Side-chain changes in a nanobody directed at a FixH family protein

The starting design was a nanobody of 119 residues, modelled with its three CDR loops resting on the strands and neighbouring loops of a FixH family protein from a Deltaproteobacteria bacterium. All structures and outcomes described here were computed, and none was verified by measurement.

Target sequence: MTSRLLLLIPLSPLVACGPEAPATIVSAWSESGAALLSLDADTVSLGHDTLTLTVHDEVGEGLVGLSLTIEATMPDMGHGEGSVEILEEGGGVYLLTTHLDMTGLWILDGVILGEPADPFLLAVEAW

Starting nanobody sequence: QVQLVESGGGLVQPGGSLRLSCAASGSTSSIYSMGWYRQAPGEQRESVASMLSGGRAFYADSVKGRFTISRDNAKNTVALQMNSLKPEDTAVYYCHALSIRGVRYEEYWGQGTQVTVSS

In silico complex, binder last:
């Protein structure tokens, strides 16, 4: 029984009329609880890759115009060097460009800049 | 606060199989990922396989198709089925867990179990 109807719902395939919104695979709330930060993947390619970060307030509206920083570090005794650059796409969507040079688990230590600063933490695998 | 206990290592001939198991105990509700690293003498510890709490698994290229990671969230146990073992798989294998709580994280390591692949 693969399909009852389509459904499609939730898993529905019926609803797409154009490009789908970015999928949410990993998410975390900022420390203040004001922002939900979501990635469209839990992994990146070793070396250069991109991820989509979506940032919403607690009622699901996209947060535009944020100044964000993200530092990538490995939690184990790895010697990896990592960087993340951020470009705002609009509507609460931010493109992350990652350069992670070792395989394994990486912590993305983020901050929504402001007064006060609002930290957040996400994790991805590089493979 | 999280303790990891590994089992299942040993000596095996090339082409053989072993199954490693790791049980997590303690404050396990915040575990984000569990997985396996390995370290051969004189080498840096390297990632072998990882599984996120949602069940998604990742593998090093050198073990894809030969190793399978599985996780029982109810028992907080992760296992590594290692098939078609080669001498280059010889290493101490460590269970690893990452716990995330808010904006803080902690990592935990098992004591390691030796896997030796030799004729």
């Amino acid at each position: 029984m693969t399909s009852r109807l389509l459904l499609l719902i939730p898993l529905s395939p019926l609803v797409a009329c154009g490009p789908e919104a970015p999928a949410t695979i990993v998410s975390a709330w900022s420390e203040s609880g004001a922002a939900l930060l979501s990635l469209d993947a839990d992994t990146v390619s070793l070396g250069h890759d991109t991820l989509t970060l979506t940032v919403h307030d607690e009622v699901g509206e996209g947060l535009v115009g944020l100044s964000l920083t993200i530092e990538a570090t490995m939690p184990d005794m790895g010697h990896g060097e990592g960087s993340v650059e951020i470009l705002e796409e609009g509507g609460g969507v931010y493109l992350l460009t990652t350069h992670l040079d070792m395989t394994g688990l990486w912590i993305l230590d983020g901050v929504i800049l402001g007064e006060p600063a609002d930290p957040f933490l996400l994790a991805v695998e590089a493979w | 606060q999280v303790q990891l206990v590994e089992s299942g290592g040993g000596l095996v001939q090339p082409g053989g199989s072993l199954r490693l198991s790791c049980a997590a105990s303690g404050s396990t509700s915040s575990i984000y990922s569990m997985g396996w690293y390995r370290q051969a003498p004189g080498e840096q510890r390297e990632s072998v396989a990882s599984m996120l709490s949602g069940g998604r698994a990742f593998y090093a290229d050198s073990v894809k198709g030969r190793f399978t990671i599985s996780r029982d969230n109810a028992k907080n146990t992760v296992a590594l089925q290692m098939n078609s073992l080669k001498p280059e798989d010889t290493a101490v294998y460590y269970c690893h867990a990452l716990s995330i709580r808010g904006v803080r994280y902690e990592e935990y390591w098992g004591q390691g179990t030796q896997v030796t692949v030799s004729s």

Numbering runs sequentially along each chain rather than by an antibody scheme, and residues belong to the binder unless assigned to the target. In CDR1, Tyr32 lay against target Ala123 and hydrogen-bonded to its backbone. In CDR2, Ser50 hydrogen-bonded to target Glu125, Leu52 and Arg56 met target Asp42, and Phe58 covered target Thr43, Glu125 and Trp127. CDR3 faced a more hydrophobic surface, with Leu98, Ile100, Val103 and Tyr105 spread over a patch that included target Pro75, Leu105, Ile107, Phe120 and Leu121. This design was the first running best.

After S33L/S50N, the binder was predicted to bind far more loosely. Ser33 had only grazed target Leu105, while Ser50 had bonded to target Glu125. The variant could not be placed reliably, so its contacts were unknown. Disturbing that bond or crowding position 33 could each have been responsible.

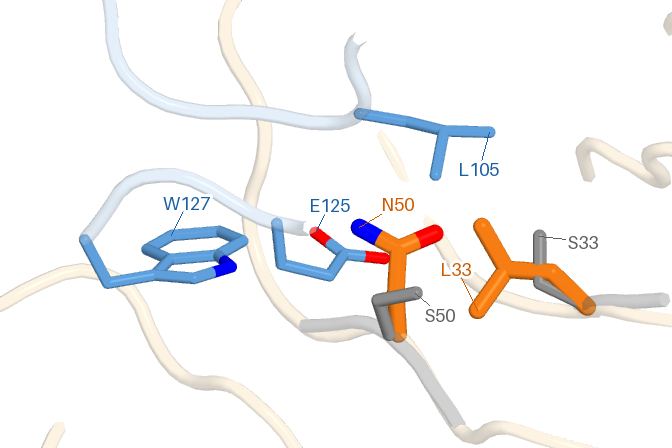
S33L/S50N laid onto the earlier pose, with old side chains in gray, new ones in orange, and target Leu105, Glu125 and Trp127 in blue. The close-ups each come from a single predicted structure, whose polar contacts are dashed; the text goes by what most predictions agree on, which may be fewer bonds.

Upon L52P/F58N, the complex was predicted to form more readily. Pro52 kept the leucine's contact with target Asp42 and also reached target Glu125. Asn58 stayed against target Trp127 but hydrogen-bonded to target Thr43 and Glu125, polar groups that the phenyl ring had merely covered. Arg56 exchanged its salt bridge to target Asp42 for packing on target Thr43, the Gly54 backbone bonded to that aspartate, and Tyr32 reached target Val26. The pair apparently matched this polar surface better, and both were carried forward.

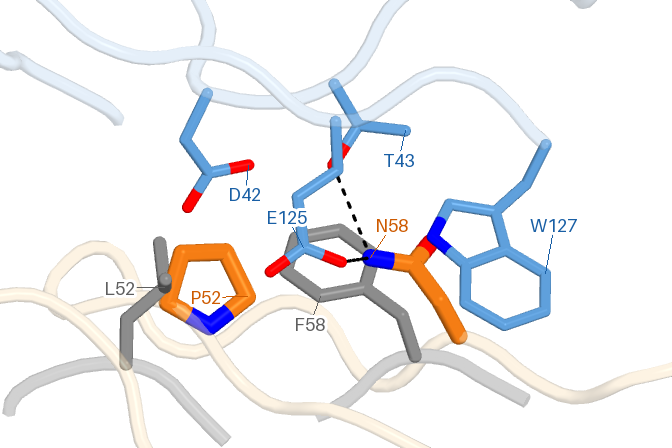
L52P/F58N beside target Asp42, Thr43, Glu125 and Trp127.

Engineered into the running best, N58L/R104I loosened predicted binding. Leu58 touched the same residues as the asparagine but could not hydrogen-bond to them, and Gly54 lost its bond to target Asp42. Position 104 only brushed target Leu121 with either side chain, although Tyr105 gained contact there. The lost polar interactions seemed the likelier cause.

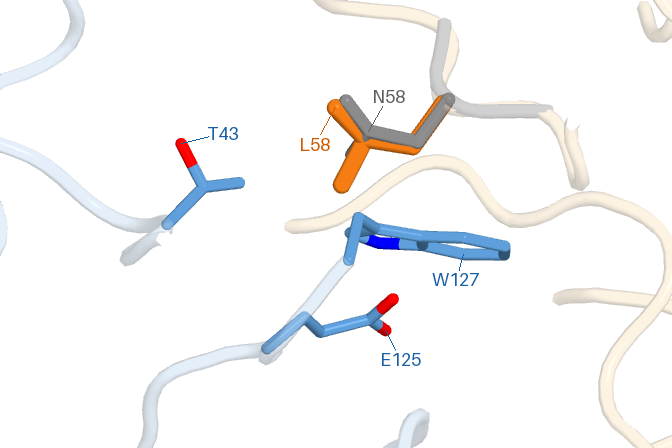
N58L, with the old binder laid onto the new pose, near target Thr43, Glu125 and Trp127.

Next to the running best, the N58S/L98F variant was predicted to bind far worse. Phe98 kept the leucine's contacts with target Leu105 and Ile107 and added target Ala123. Ser58 bonded to target Trp127 in place of target Thr43 and Glu125, while Pro52, Gly54 and Arg56 all lost contacts. Serine may have been too short to support CDR2, though the bulkier phenylalanine could also have contributed.

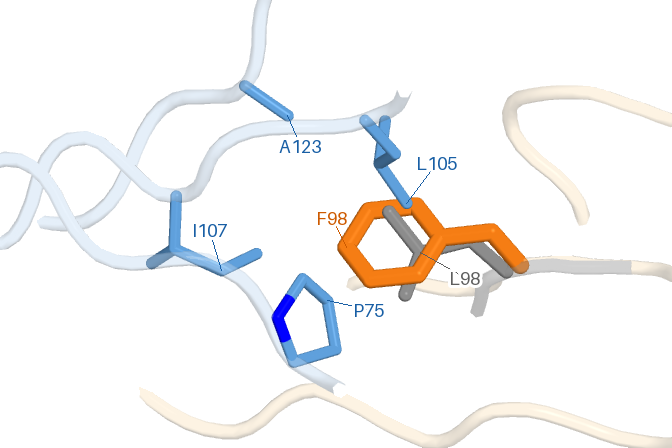
L98F among target Pro75, Leu105, Ile107 and Ala123.

For P52L/N58Y, computed binding was much lower. The restored Leu52 no longer reached target Glu125. Tyr58 hydrogen-bonded to target Asp42, giving up the asparagine's bonds to target Thr43 and Glu125, and the Gly54 backbone bond disappeared again. A hydroxyl at the end of a large ring apparently could not stand in for the compact amide.

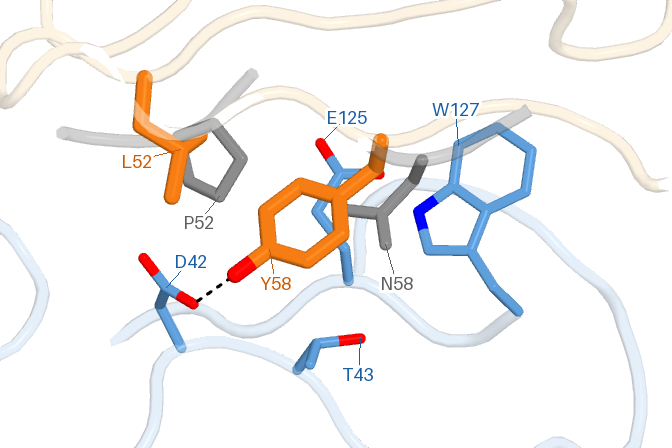
P52L/N58Y with target Asp42, Thr43, Glu125 and Trp127.

In terms of predicted binding, P52N/R56Y made the binder far inferior to the running best. Pro52 had rested on target Asp42 and Glu125, and Arg56 on target Thr43. No dependable arrangement emerged for the variant, so contacts could not explain the result, although losing the rigid proline might have loosened the loop.

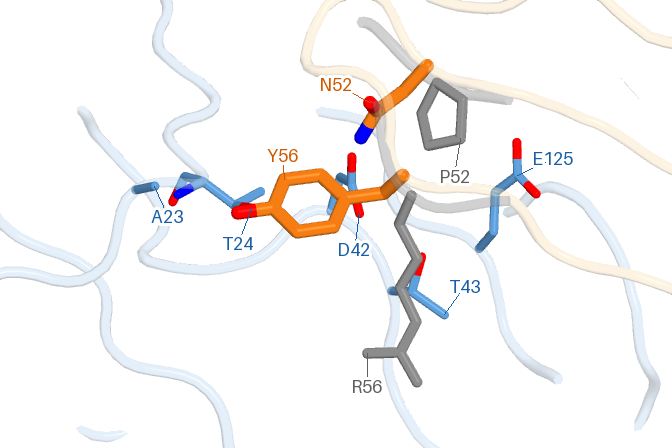
P52N/R56Y laid onto the earlier pose, near target Asp42, Thr43 and Glu125.

After Y32W/V103L, the binder was expected to bind more tightly. Tyr32 had touched target Val26 and Ala123. Trp32 gave up the backbone hydrogen bond but kept that packing and extended over target Asp42, Leu105, Val124 and Glu125. Leu103 met target Glu31, Pro119 and Phe120, just as valine had. The broad indole ring offered the more visible explanation, but neither substitution was tested alone, and both entered the running best.

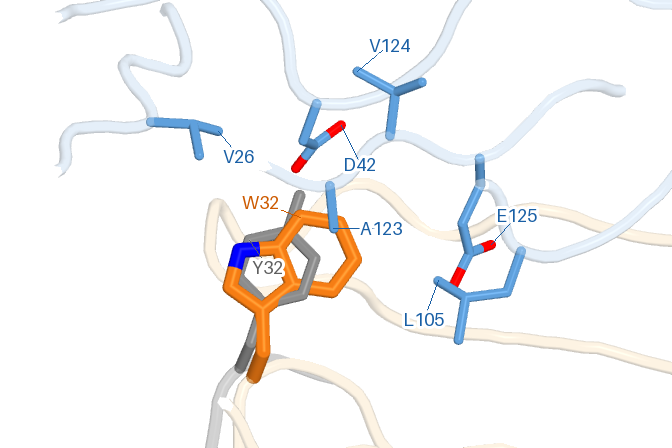
Y32W against target Val26, Asp42, Leu105, Ala123, Val124 and Glu125.

Upon R56T, the modelled complex formed more readily. Thr56 retained the arginine's packing on target Thr43 and hydrogen-bonded to target Asp42 through both its backbone and its hydroxyl. Although arginine would seem the natural partner for an aspartate, a short hydroxyl side chain probably let the turn fit more closely around the carboxylate. This substitution was also kept.

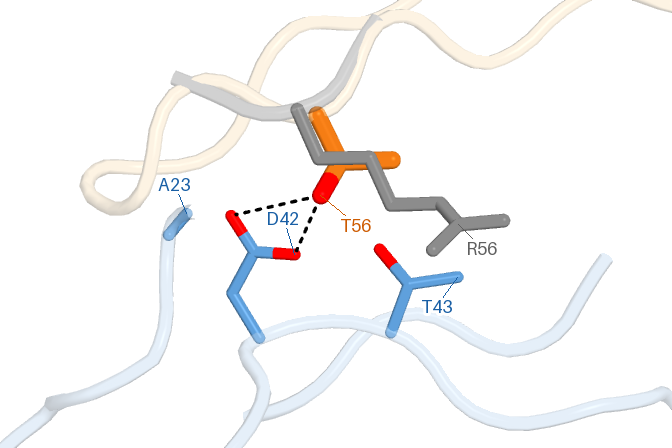
R56T near target Ala23, Asp42 and Thr43.

Introduced into the running best, G54T/T56V greatly weakened predicted binding. Both positions went from hydrogen-bonding with target Asp42 to scarcely touching it, and Gly55 lost its backbone bond to the same residue. Valine resembles threonine in shape but lacks the hydroxyl, and a branched residue at position 54 may have resisted a backbone conformation open to glycine.

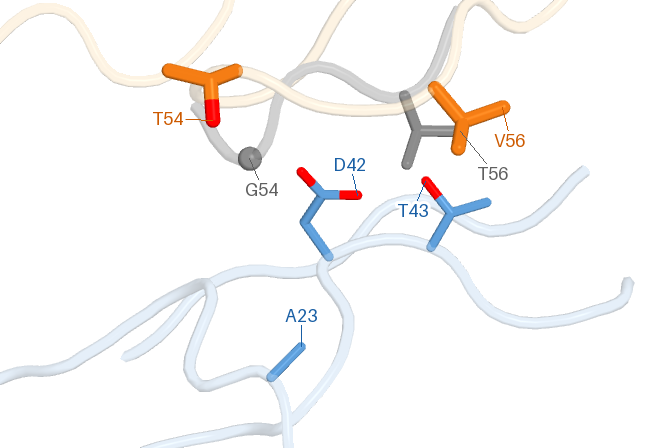
G54T/T56V beside target Ala23, Asp42 and Thr43.

Compared with the running best, the S33V/P52Q variant bound far worse in the prediction. Locally it looked richer: Val33 packed on target Leu105, which serine had only skimmed, and Gln52 added hydrogen bonds with target Thr43 and Glu125 to the packing that proline had provided. However, the backbones of Gly54, Gly55 and Thr56 all let go of target Asp42, which probably outweighed those gains.

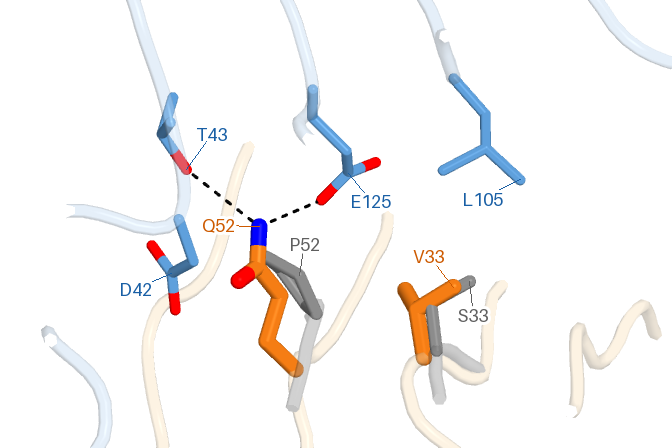
S33V/P52Q with target Asp42, Thr43, Leu105 and Glu125.

For N58W, predicted binding was much lower. Trp58 still lay against target Trp127 but made no hydrogen bonds to target Thr43 or Glu125. Thr56 lost its backbone bond to target Asp42 and gained contact with target Trp127, which Ser47 no longer touched. As a lone substitution, this was the clearest evidence that a small amide suited position 58 better than aromatic bulk.

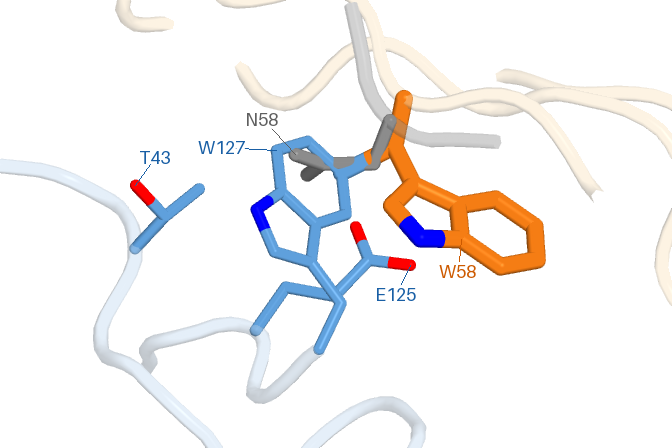
N58W beside target Thr43, Glu125 and Trp127.

In terms of modelled binding, L103W/Y105L left the binder far behind the running best. Leu103 had sat on target Glu31, Pro119 and Phe120, and Tyr105 on target Pro75 and Ile107. The variant's placement was too uncertain to interpret, but keeping both positions hydrophobic was apparently not enough when one grew and the other shrank.

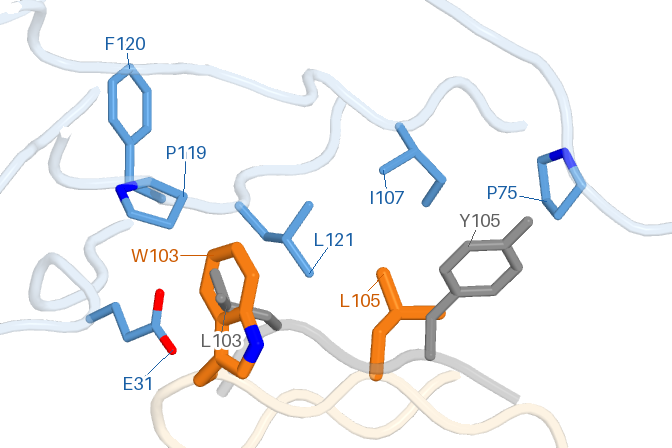
L103W/Y105L near target Glu31, Pro75, Ile107, Pro119 and Phe120.

After S50E/T56L, the binder was expected to bind far more loosely. Ser50 and Thr56 had offered hydroxyls to target Glu125 and Asp42, respectively, and no trustworthy pose was found for the variant. Glutamate would plausibly have been repelled by this acidic surface, while a leucine side chain could not have hydrogen-bonded to it.

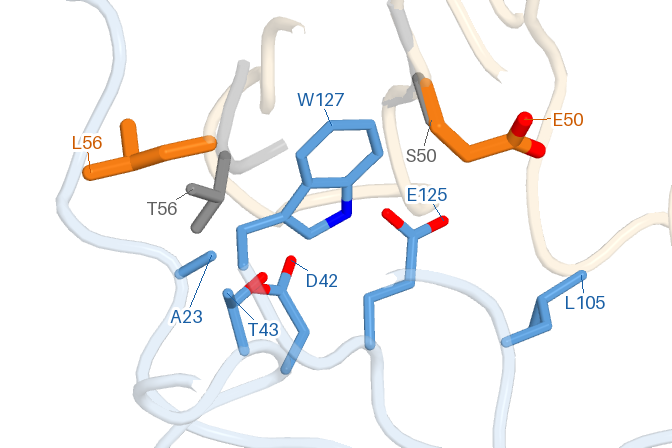
S50E/T56L laid onto the earlier pose, near target Asp42, Thr43 and Glu125.

Upon G54S, the complex was predicted to form less readily. Ser54 bonded to target Asp42 through its side chain where glycine had used its backbone, and Ser33 gained a bond to target Glu125. Yet Gly55 and Thr56 lost their backbone bonds to the aspartate, and Thr56 left target Thr43. Even a small side chain here seemed to distort the turn.

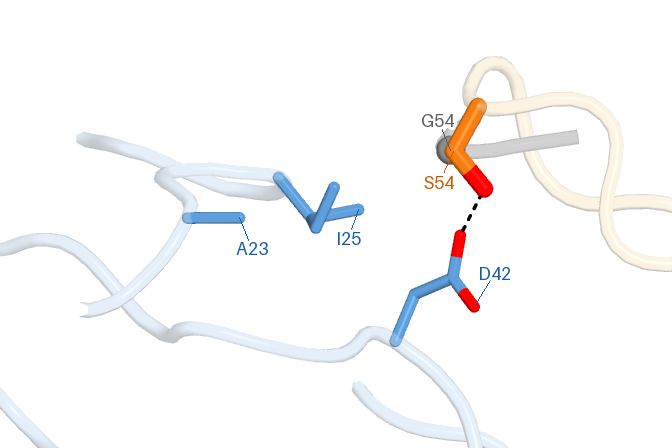
G54S near target Ala23, Ile25 and Asp42.

Built into the running best, S33T/I100V sharply loosened computed binding. Thr33 packed on target Leu105 and bonded to target Glu125, both of which serine had hardly reached. Val100 lost the isoleucine's contact with target Leu121 and met target Leu6 instead. Poorer hydrophobic packing on the strand may have been costly, but the two substitutions were not separated.

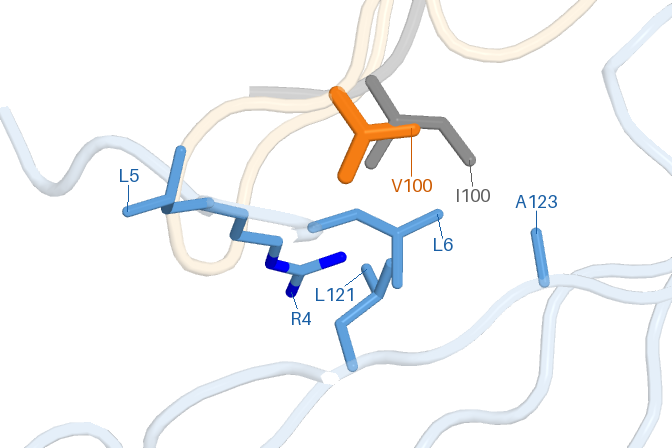
I100V with target Leu6, Leu121 and Ala123.

Next to the running best, the S33N/P52R variant was predicted to bind much worse. Asn33 gained a hydrogen bond to target Glu125, and Arg52 formed a salt bridge with target Asp42. However, neither position 52 nor Trp32 still packed on that glutamate, and Gly54 and Gly55 lost their bonds to the aspartate. Charge pairing apparently did not compensate for disrupting the turn.

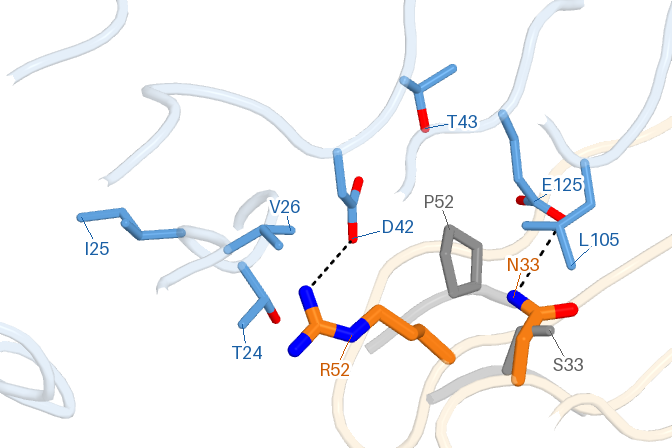
S33N/P52R among target Val26, Asp42, Thr43, Leu105 and Glu125.

For T56S, predicted binding was about steady. Ser56 kept the backbone and hydroxyl bonds to target Asp42 but not the packing on target Thr43, while framework Arg45 gained contact with target Met77. This suggested that threonine's hydroxyl mattered more than its methyl group. The running best retained Thr56.

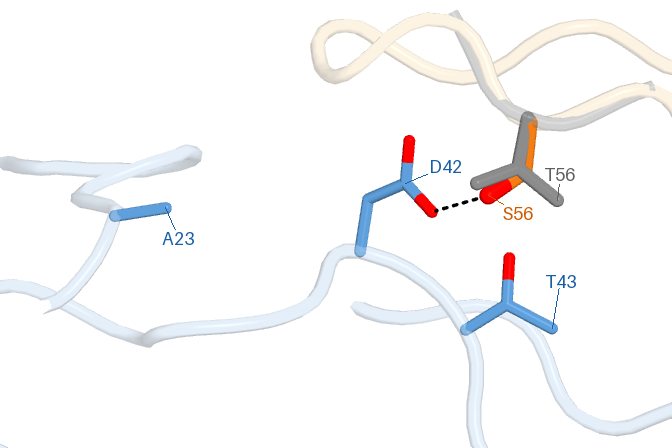
T56S beside target Ala23, Asp42 and Thr43.

The best design overall carried Y32W/L52P/R56T/F58N/V103L. Its interface was modelled with confidence, and it was predicted to bind far better than the starting nanobody.

Final nanobody sequence: QVQLVESGGGLVQPGGSLRLSCAASGSTSSIWSMGWYRQAPGEQRESVASMPSGGTANYADSVKGRFTISRDNAKNTVALQMNSLKPEDTAVYYCHALSIRGLRYEEYWGQGTQVTVSS

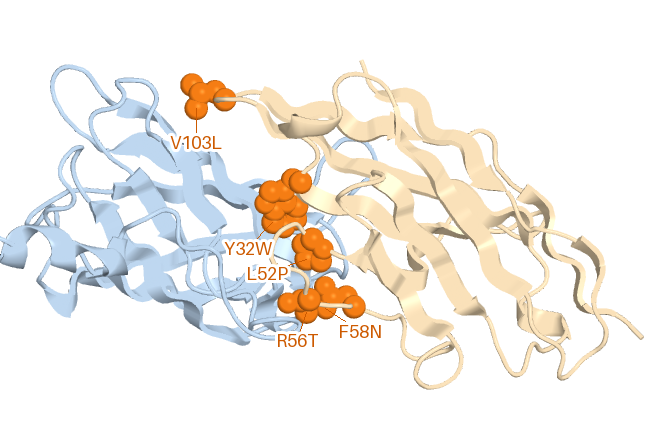
The whole final complex, with the target in pale blue, the binder in pale orange and the side chains that differ from the start as orange spheres.

Around target Asp42, Thr43 and Glu125, the predictions favored compact, neutral hydrogen-bonding groups on a well-shaped CDR2. That meant proline at position 52, glycines at 54 and 55 presenting their backbones to the aspartate, threonine or serine at 56, and asparagine at 58, with Ser50 retained. On the adjoining, more hydrophobic surface, they favored a broad tryptophan at 32 alongside aliphatic Leu98, Ile100 and Leu103 and aromatic Tyr105.

The predictions disfavored a side chain at position 54 and aromatic bulk at 58. They also went against designs that replaced Pro52 or Ser50, enlarged Ser33, put a hydrophobic residue at 56, put leucine or serine at 58, or resized the final CDR3 contact residues, although that evidence came only from paired substitutions. Above all, no new hydrogen bond or salt bridge improved predicted binding when it cost the CDR2 backbone its hold on target Asp42.